The starting design is a 73-residue minibinder set against a HIRAN domain-containing protein from Flavobacteriales, whose sequence here may represent just one domain.

Target: MRKYNLYNPINQPISQPLPKLGILTHVEELTRYDLIYVAHKMQNGVELSLKRDESRSWDENALAIHYKGFKIGYVSKRTSEMVRKLLDKGKEIKATVKSLSKNKFLPTQEMDIQIYVM

Starting binder: EEEEEEEDENAEPPENLLPNGQPPFIPVNEDVADAFLAGNPDAFFRRSARSFRGMSPETVRRLKRLIRRELFQ

Computed backbone of the complex, before any changes:
């Protein structure tokens, strides 16, 4: 029989399990890099990449946040240590934009992200 | 095949999902991260207590069990 099982992702990859839980955290150094080129695309749910950044000699666990080829900022030091330990335990980690907001009185932007534990 | 696998797949959504169908999200600041790094789930829960406000005791117990399993084990 033909199957239209909604849990079988006929139109989508099925390689990823559902997220188990997530952590919400703030982006550090948000305005120092490439946000200006992609800020208009930073909507809730947009996928981000967390990449190890060994250029920071003071933070061996540094995780830089990217949108495609654009660097957005960093995960904070303590949170990056947490994420690195989860990765060392073999957890699969995904990150998405939670929010990008502007301060009403200053030209300062703030960004929160969701880091899923899969 | 094991009936436990079918039960997990067919019975109902995992109760670790909030009533709105979303997985739980725990805000993590440095104090919460430090409790995780110290391997101290009780401190983690204490420092994350606002994340559990308004939840039923059963939901809190299930979420704490999930967190212990996924983050601390």
């Amino acid at each position: 029989m033909r199957k239209y099982n909604l849990y079988n992702p006929i139109n989508q990859p099925i390689s990823q399990p559902l997220p188990k839980l997530g952590i919400l955290t703030h982006v550090e150094e948000l305005t120092r890099y490439d946000l200006i080129y992609v800020a208009h695309k930073m909507q809730n749910g947009v996928e981000l990449s967390l990449k190890r950044d060994e250029s920071r000699s003071w933070d061996e666990n540094a995780l830089a946040i990217h949108y495609k080829g654009f660097k957005i900022g960093y995960v904070s030091k303590r949170t990056s240590e947490m994420v690195r330990k989860l990765l060392d335990k073999g957890k699969e980690i995904k990150a998405t934009v939670k929010s990008l907001s502007k301060n009403k009185f200053l030209p300062t932007q703030e960004m929160d992200i969701q880091i899923y534990v899969m | 095949e094991e009936e436990e696998e079918e039960e997990d797949e067919n019975a109902e959504p995992p109760e670790n999902l909030l009533p709105n169908g979303q997985p739980p999200f725990i805000p993590v600041n440095e104090d919460v991260a430090d409790a995780f790094l110290a391997g101290n789930p009780d401190a983690f829960f204490r420092r994350s207590a606002r994340s559990f406000r308004g939840m039923s005791p059963e939901t809190v117990r299930r979420l704490k069990r999930l967190i212990r399993r996924e983050l601390f084990q």

Binder residues 24 to 28 run alongside a target strand, making backbone hydrogen bonds to its Gly22 and Leu24. The binder's first helix lies against the target helix spanning Arg78 to Lys89, and its third helix meets the target's Lys20, Leu21, Leu86 and Lys91. All structures and binding outcomes here are computed predictions, with no measured affinities behind them.

Binder Pro23 sits in the loop before the strand, against the target's Pro19. How would binding shift if the binder took on Pro23Ile?

Prediction: It would probably strengthen. Isoleucine keeps that contact and also reaches the target's Leu21, so the gain plausibly comes from covering more nonpolar surface. This candidate becomes the current lead.

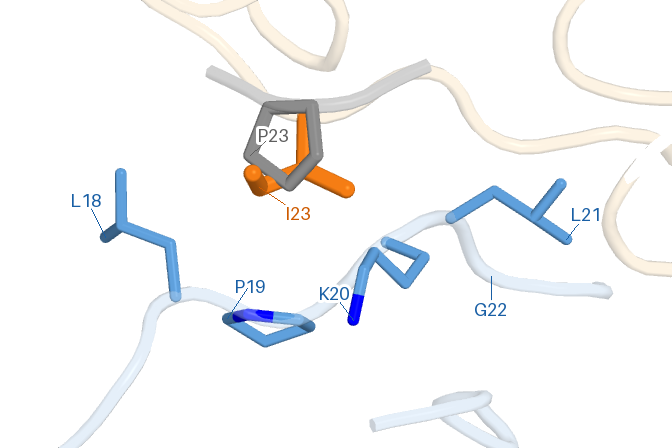
Pro23Ile near the target's Pro19 and Leu21, with the old side chain gray, the new one orange and target residues blue. In every panel, a dashed line is a polar contact in that particular model; some don't hold up in repeat predictions, and the text doesn't count them.

In the current lead, Leu17 touches the target's Leu18, Leu37 its Glu81, and Phe44 grazes its Met82. How do Leu17Ile, Leu37Met and Phe44Leu together alter the interaction?

Prediction: They leave it essentially unaltered. Met37 adds the target's Lys85, while Ile17 and Leu44 make no lasting contact. The lost contacts may be peripheral, or offset by the gain. The lead stays.

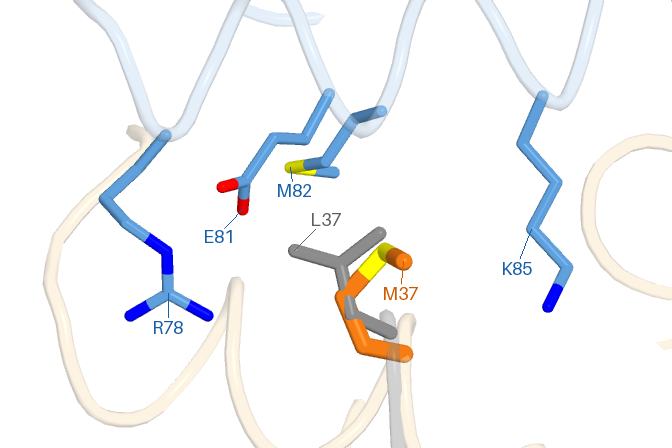
Leu37Met beside the target's Glu81 and Lys85.

Binder Phe36 rests on the target's Met82, Lys85 and Leu86, and Ile67 brushes its Leu21. Binder Glu70 touches the target's Lys20 and holds its Lys91 through a salt bridge and a backbone hydrogen bond. True or false: Phe36Tyr, Ile67Thr and Glu70Arg together change binding very little?

Prediction: False; binding deteriorates sharply and the binder repositions. Tyr36 keeps the same neighbors and Thr67 meets the target's Leu21, but Arg70 leaves Lys91 for the target's Leu18, Pro19, Val117 and Met118. The charge reversal or the new hydroxyls near nonpolar surface could be responsible; this candidate cannot separate them.

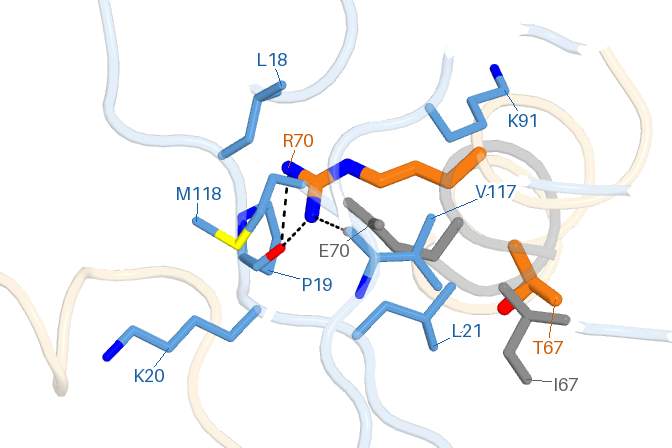
Glu70Arg and Ile67Thr among the target's Leu21, Lys91 and Val117.

The binder's own Pro19 lies in a loop with no lasting target contact. What would Pro19Leu do to binding?

Prediction: Probably very little. Leucine finds no steady partner either, so its nonpolar bulk seems to go unused. The swap is not kept.

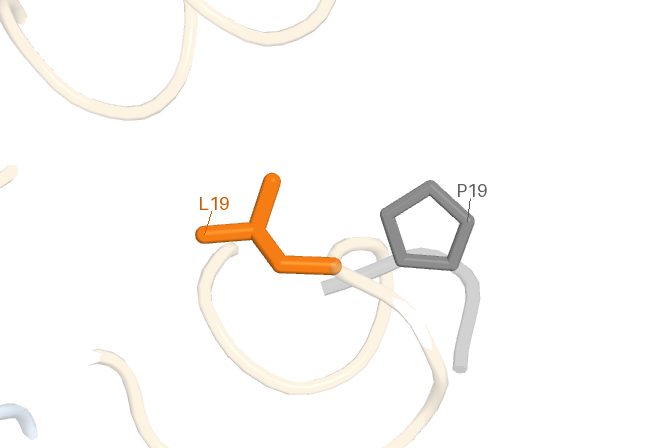
Pro19Leu, with no target residue close enough to draw.

Binder Ile26 pairs backbone to backbone with the target's Gly22 and Leu24. How does Ile26Leu alter the interaction?

Prediction: It makes no appreciable difference, and the lead stands. Leucine retains the pairing, which suggests that the exact branching of this side chain matters little.

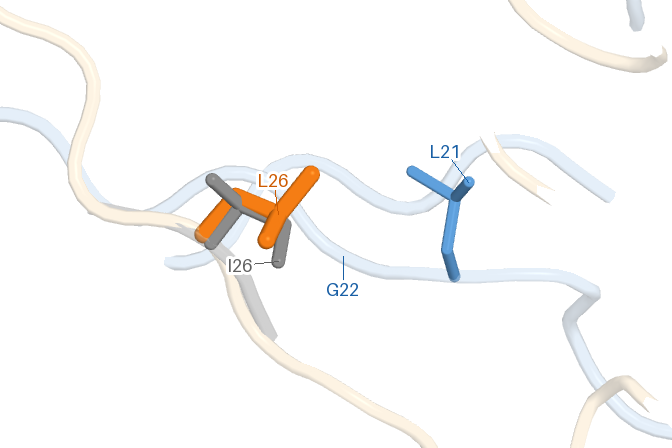
Ile26Leu beside the target's Leu21 and Gly22.

Binder Leu17 contacts the target's Leu18, Ala33 its Arg78, and Glu70 its Lys20 and Lys91. True or false: binding changes little with Leu17Glu, Ala33Lys and Glu70Asp?

Prediction: False; it becomes much weaker, and the binder shifts. Lys33 forms a salt bridge with the target's Glu81, but Glu17 has no steady partner and Asp70 touches only the target's Val117. Binder Val28 loses its backbone bond to the target's Leu24. Aspartate may be too short for Lys91, or lysine too bulky for alanine's place.

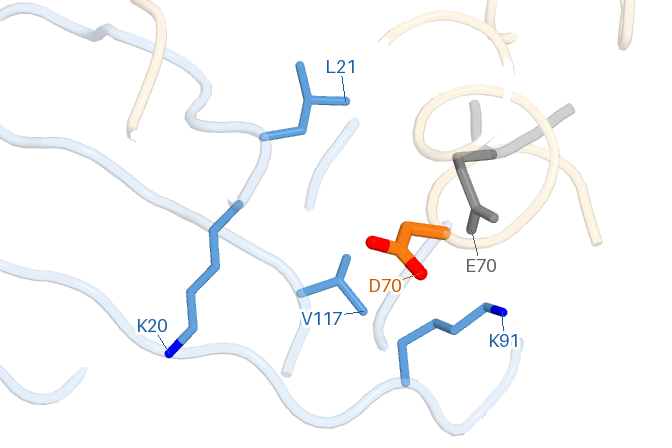
Glu70Asp near the target's Lys20, Lys91 and Val117.

Binder Glu30 and Asp34 both meet the target's Arg78, Asp34 through a salt bridge. Binder Leu71 nestles against the target's Leu21 and Leu86, its backbone bonded to Lys89. How would binding respond to Glu30Gln, Asp34Phe and Leu71Ile?

Prediction: It would likely weaken. All three keep their neighbors, but the salt bridge disappears. Removing both acids beside the arginine may be costly, or isoleucine, branched nearer the backbone, may fit less well.

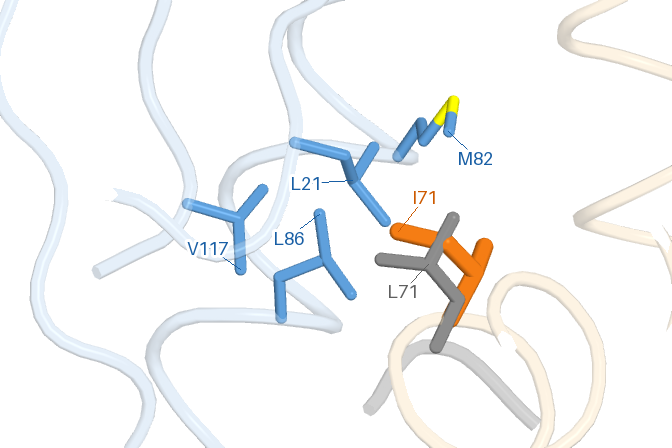
Leu71Ile among the target's Leu21, Met82 and Leu86.

Binder Pro27 skims the target's Leu24, Ala33 touches its Arg78, and Leu71 lies against its Leu21 and Leu86. How do Pro27Phe, Ala33Thr and Leu71Glu alter the interaction?

Prediction: It is greatly diminished, and the binder moves. Phe27 reaches the target's Gly22, Gln114 and Tyr116, while Thr33 stays by Arg78. Glu71 gains a salt bridge to the target's Lys91 but abandons both leucines. Putting a charge at that greasy patch is a likely cause, though the other swaps may contribute.

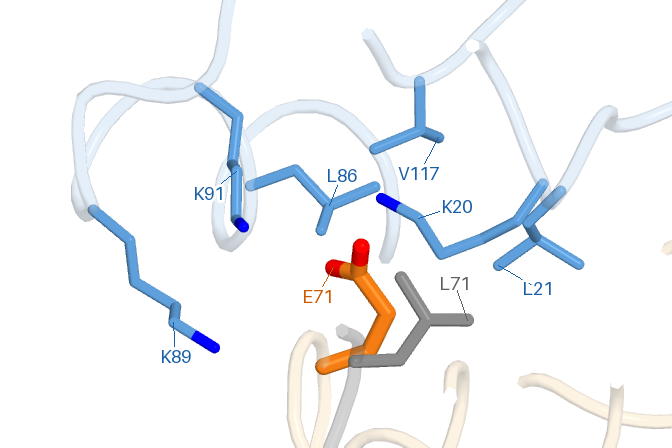
Leu71Glu near the target's Leu21, Leu86 and Lys91.

Binder Phe25 covers the target's Gly22, Gln114 and Tyr116, Pro27 just reaches its Leu24, and Leu17 touches its Leu18. True or false: Leu17Pro, Phe25Met and Pro27Glu leave binding much the same?

Prediction: False; binding improves. Met25 keeps phenylalanine's partners and adds the target's Ile23 and Leu24. Glu27 settles against that same Leu24, while Pro17 makes no steady contact. Flexible methionine may follow the surface better, and replacing Pro27 may ease the strand's geometry, but no swap can take sole credit. All three pass into the current lead.

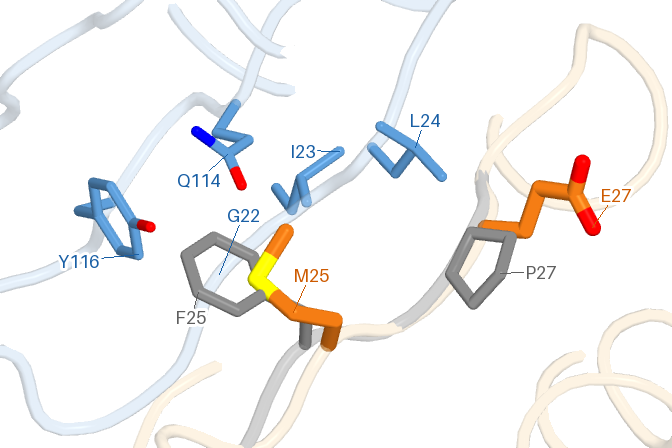
Phe25Met and Pro27Glu along the target's Gly22, Ile23, Leu24, Gln114 and Tyr116.

Binder Ile26 pairs with the target strand, Glu27 touches the target's Leu24, and Glu70 engages its Lys20, Leu21 and Lys91. How would binding shift with Ile26Asn, Glu27Trp and Glu70Asp?

Prediction: It would likely weaken greatly. The binder cannot be placed reliably, so there are no new contacts to interpret. Asparagine generally suits strands poorly, and Asp70 appears in a second poor candidate, but both are only suspects.

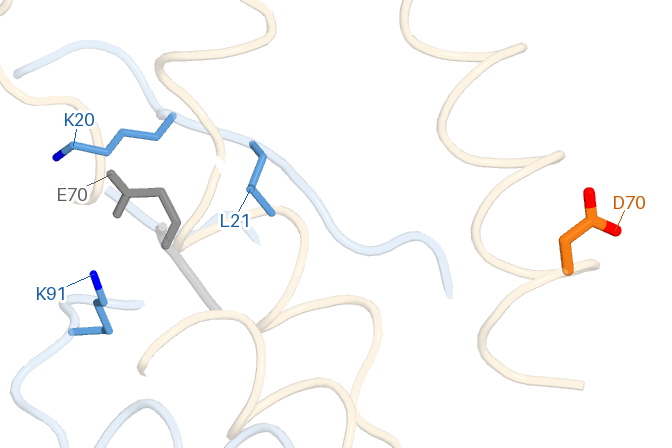
Glu70Asp, laid onto the lead's pose, near the target's Lys20, Leu21 and Lys91.

Binder Glu27 meets the target's Leu24, Ile67 grazes its Leu21, and Leu71 contacts its Leu21 and Leu86. How do Glu27Asp, Ile67Val and Leu71Phe alter the interaction?

Prediction: It stays about the same, as does the lead. Asp27 and Val67 touch the same neighbors, and Phe71 extends to the target's Ile23 and Met82. The patch apparently accepts a larger nonpolar group, though binder Glu70 loses its Lys20 contact and backbone bond to Lys91, perhaps canceling any gain.

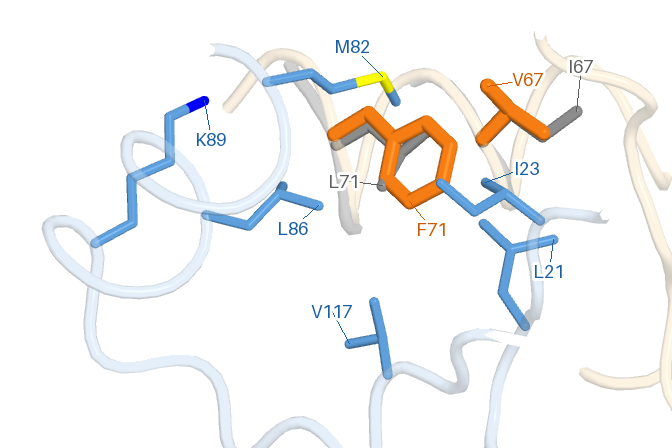
Leu71Phe and Ile67Val beside the target's Leu21, Ile23, Met82 and Leu86.

Binder Glu5 has no steady partner, Ile26 bonds to the target's Gly22 and Leu24, and Leu37 leans on its Glu81. True or false: Glu5Leu, Ile26Lys and Leu37Gln change binding very little?

Prediction: False; binding deteriorates severely. Leu5 remains uninvolved, Gln37 hydrogen-bonds to the target's Glu81, and Lys26 forms a salt bridge with its Asp112. However, binder positions 24 and 26 lose their backbone pairing, and Met25 bonds to the target's Leu24 instead. The strand seems to slip out of register, a cost the new polar contacts apparently cannot repay.

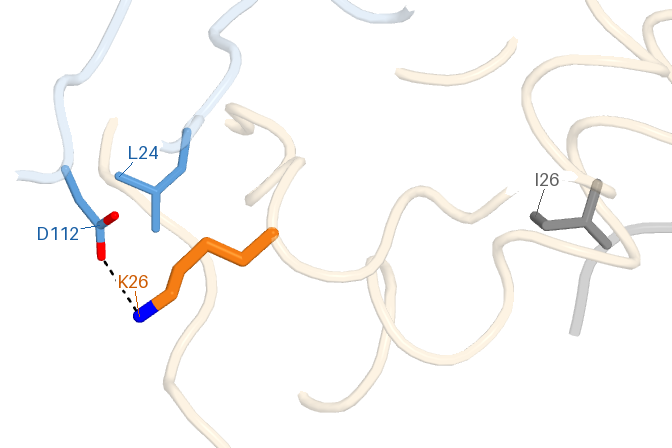
Ile26Lys with the target's Leu24 and Asp112.

Binder Asp34 forms a salt bridge with the target's Arg78. How would binding shift if the binder took on Asp34Ile?

Prediction: It would probably not shift, so the lead is unchanged. Isoleucine lies against the arginine without the charge pairing, which makes this bridge look dispensable. Its loss alone is therefore unlikely to explain the earlier decline with Glu30Gln, Asp34Phe and Leu71Ile.

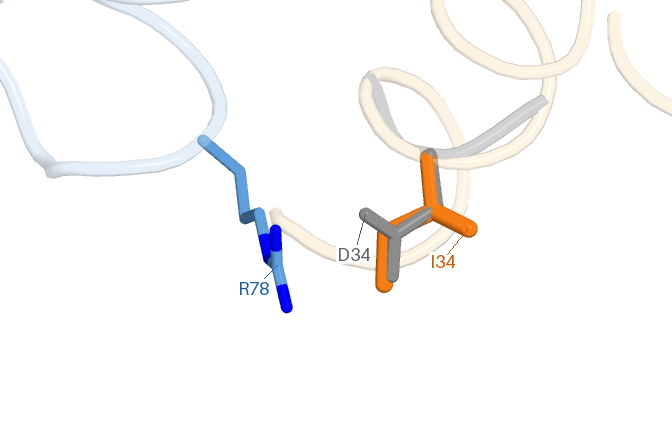
Asp34Ile beside the target's Arg78.

Binder Glu70 touches the target's Lys20 and Leu21 and pairs with its Lys91. How does Glu70Arg, on its own, alter the interaction?

Prediction: It leaves the strength about level, and the lead stays. Arginine gives up the salt bridge but touches the target's Leu18, Leu21 and Val117 and hydrogen-bonds to the backbone of its Pro19, Val117 and Met118, which probably compensates. That turns suspicion toward Phe36Tyr or Ile67Thr in the earlier triple swap, although the lead then was different.

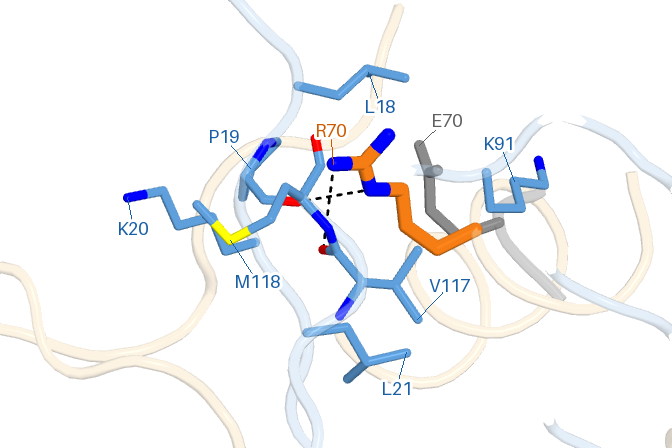
Glu70Arg among the target's Pro19, Lys91, Val117 and Met118.

Binder Met25 spans the target's Gly22 to Leu24, Gln114 and Tyr116. Binder Glu30 touches the target's Arg78, and Leu71 its Leu21 and Leu86. True or false: Met25Gln, Glu30Arg and Leu71Lys hardly affect binding?

Prediction: False; binding falls steeply, and no dependable arrangement of the complex emerges. Two nonpolar contact residues turn polar and a positive charge arrives where the lead faces Arg78, so any of the three could be at fault.

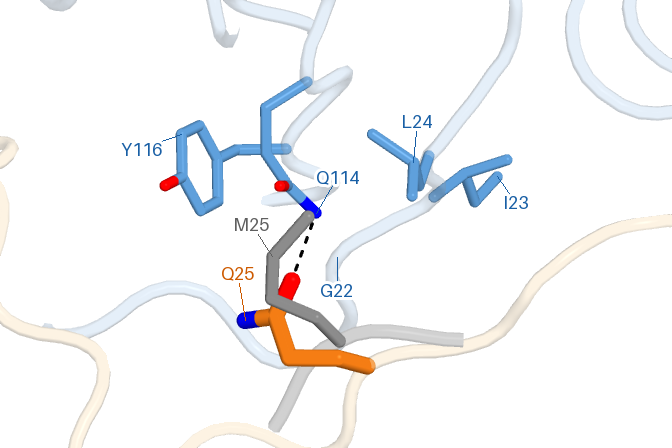
Met25Gln with the target's Gly22, Leu24, Gln114 and Tyr116.

Binder Leu66, in the third helix, only brushes the target's Lys20 and Leu21. What would Leu66Phe do to binding?

Prediction: It would probably change little. The ring rests against the target's Lys20, but extra bulk at this apparent edge of the interface seems to earn nothing. The swap is not adopted.

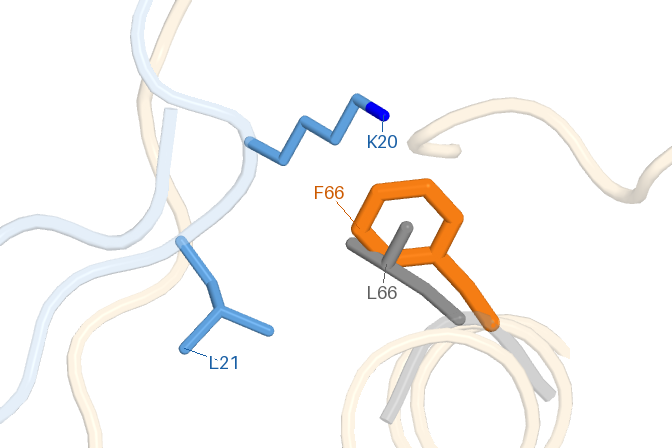
Leu66Phe near the target's Lys20 and Leu21.

Binder Ile26, now flanked by Met25 and Glu27, still pairs with the target's Gly22 and Leu24. How does Ile26Leu alter the interaction in this setting?

Prediction: Again it is essentially unaltered, and the lead remains. The backbone pairing survives, and binder Glu30 gains hydrogen bonds to the target's Ser76 and Arg78 without evident benefit. Either aliphatic side chain appears to support the strand.

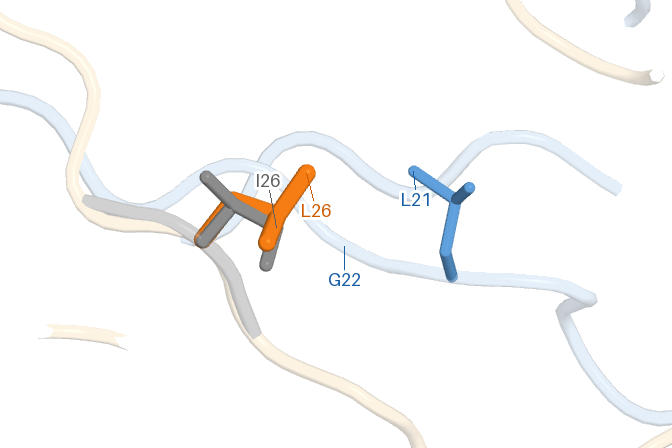
Ile26Leu next to the target's Leu21 and Gly22.

Binder Glu3 has no lasting contact, Phe44 grazes the target's Met82, and Pro24 touches its Leu21 while bonding to the backbone of Gly22. True or false: Glu3Leu, Pro24His and Phe44Leu change binding very little?

Prediction: True, and the lead stays. His24 preserves both of proline's interactions, while neither new leucine engages the target steadily. Backbone placement probably matters more at position 24 than the proline ring does.

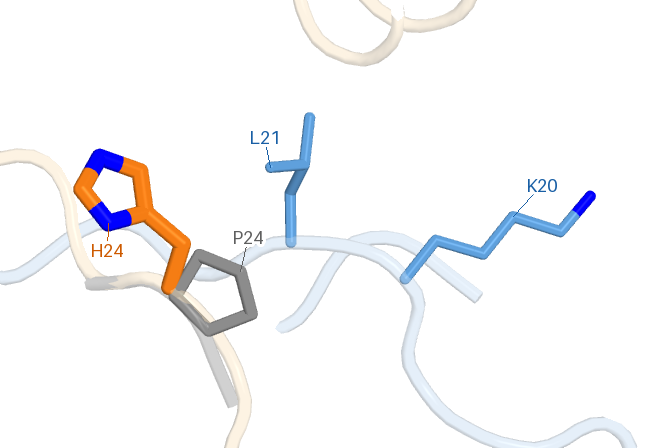
Pro24His beside the target's Lys20 and Leu21.

Binder Leu71 sits against the target's Leu21 and Leu86, with its backbone bonded to Lys89. How would binding shift with Leu71Arg?

Prediction: It would likely weaken drastically, with the binder displaced. Arginine still touches the target's Leu21 but loses Leu86 and the Lys89 bond, and brings its positive charge close to Lys91. Lost nonpolar contact and repulsion probably combine. This single swap supports the idea that charge at position 71 also hurt the glutamate and lysine candidates.

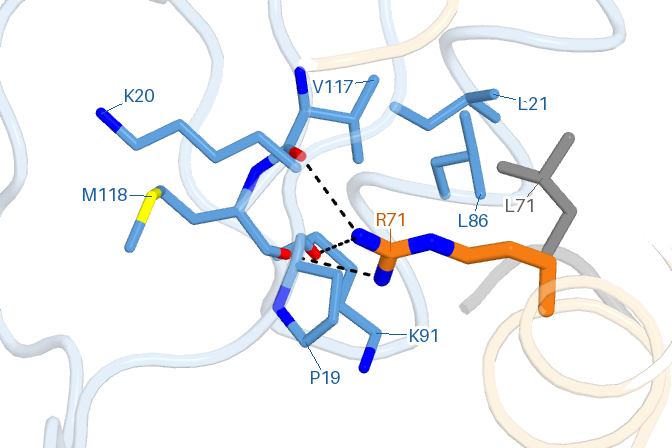
Leu71Arg among the target's Leu21, Leu86 and Lys91.

The best design overall carries Leu17Pro, Pro23Ile, Phe25Met and Pro27Glu. It is predicted to bind far better than the start, with a confidently modelled interface.

Final binder: EEEEEEEDENAEPPENPLPNGQIPMIEVNEDVADAFLAGNPDAFFRRSARSFRGMSPETVRRLKRLIRRELFQ

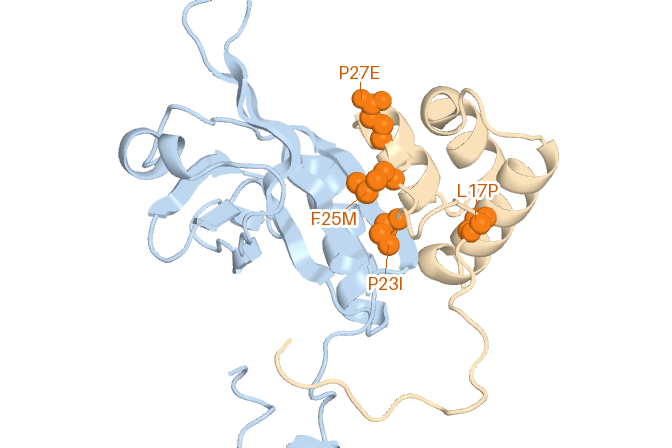
The final complex, with the target pale blue, the binder pale orange and side chains that differ from the start as orange spheres.

For this target, the predictions favor a binder strand held in register with the target's Gly22 and Leu24 through the backbones of positions 24, 26 and 28. Isoleucine or leucine suits position 26, whereas asparagine and lysine appear only in much poorer candidates. Isoleucine at 23 covers the target's Pro19, Leu21 and Tyr116. Methionine at 25 and glutamate at 27 are favored as part of a group of swaps.

On the helices, the predictions favor leucine or phenylalanine at 71, against the target's Leu21 and Leu86, with charge there best avoided. Phe36 is worth retaining over the target's Met82, Lys85 and Leu86, as is a small residue at 33, though neither is tested alone. Position 70 appears to need reach, from glutamate or arginine, with aspartate suspect. Facing the target's Arg78, position 34 tolerates losing its acid, while keeping Glu30 is the cautious choice. Above all, the predictions discourage trading strand pairing or nonpolar contact for a new salt bridge.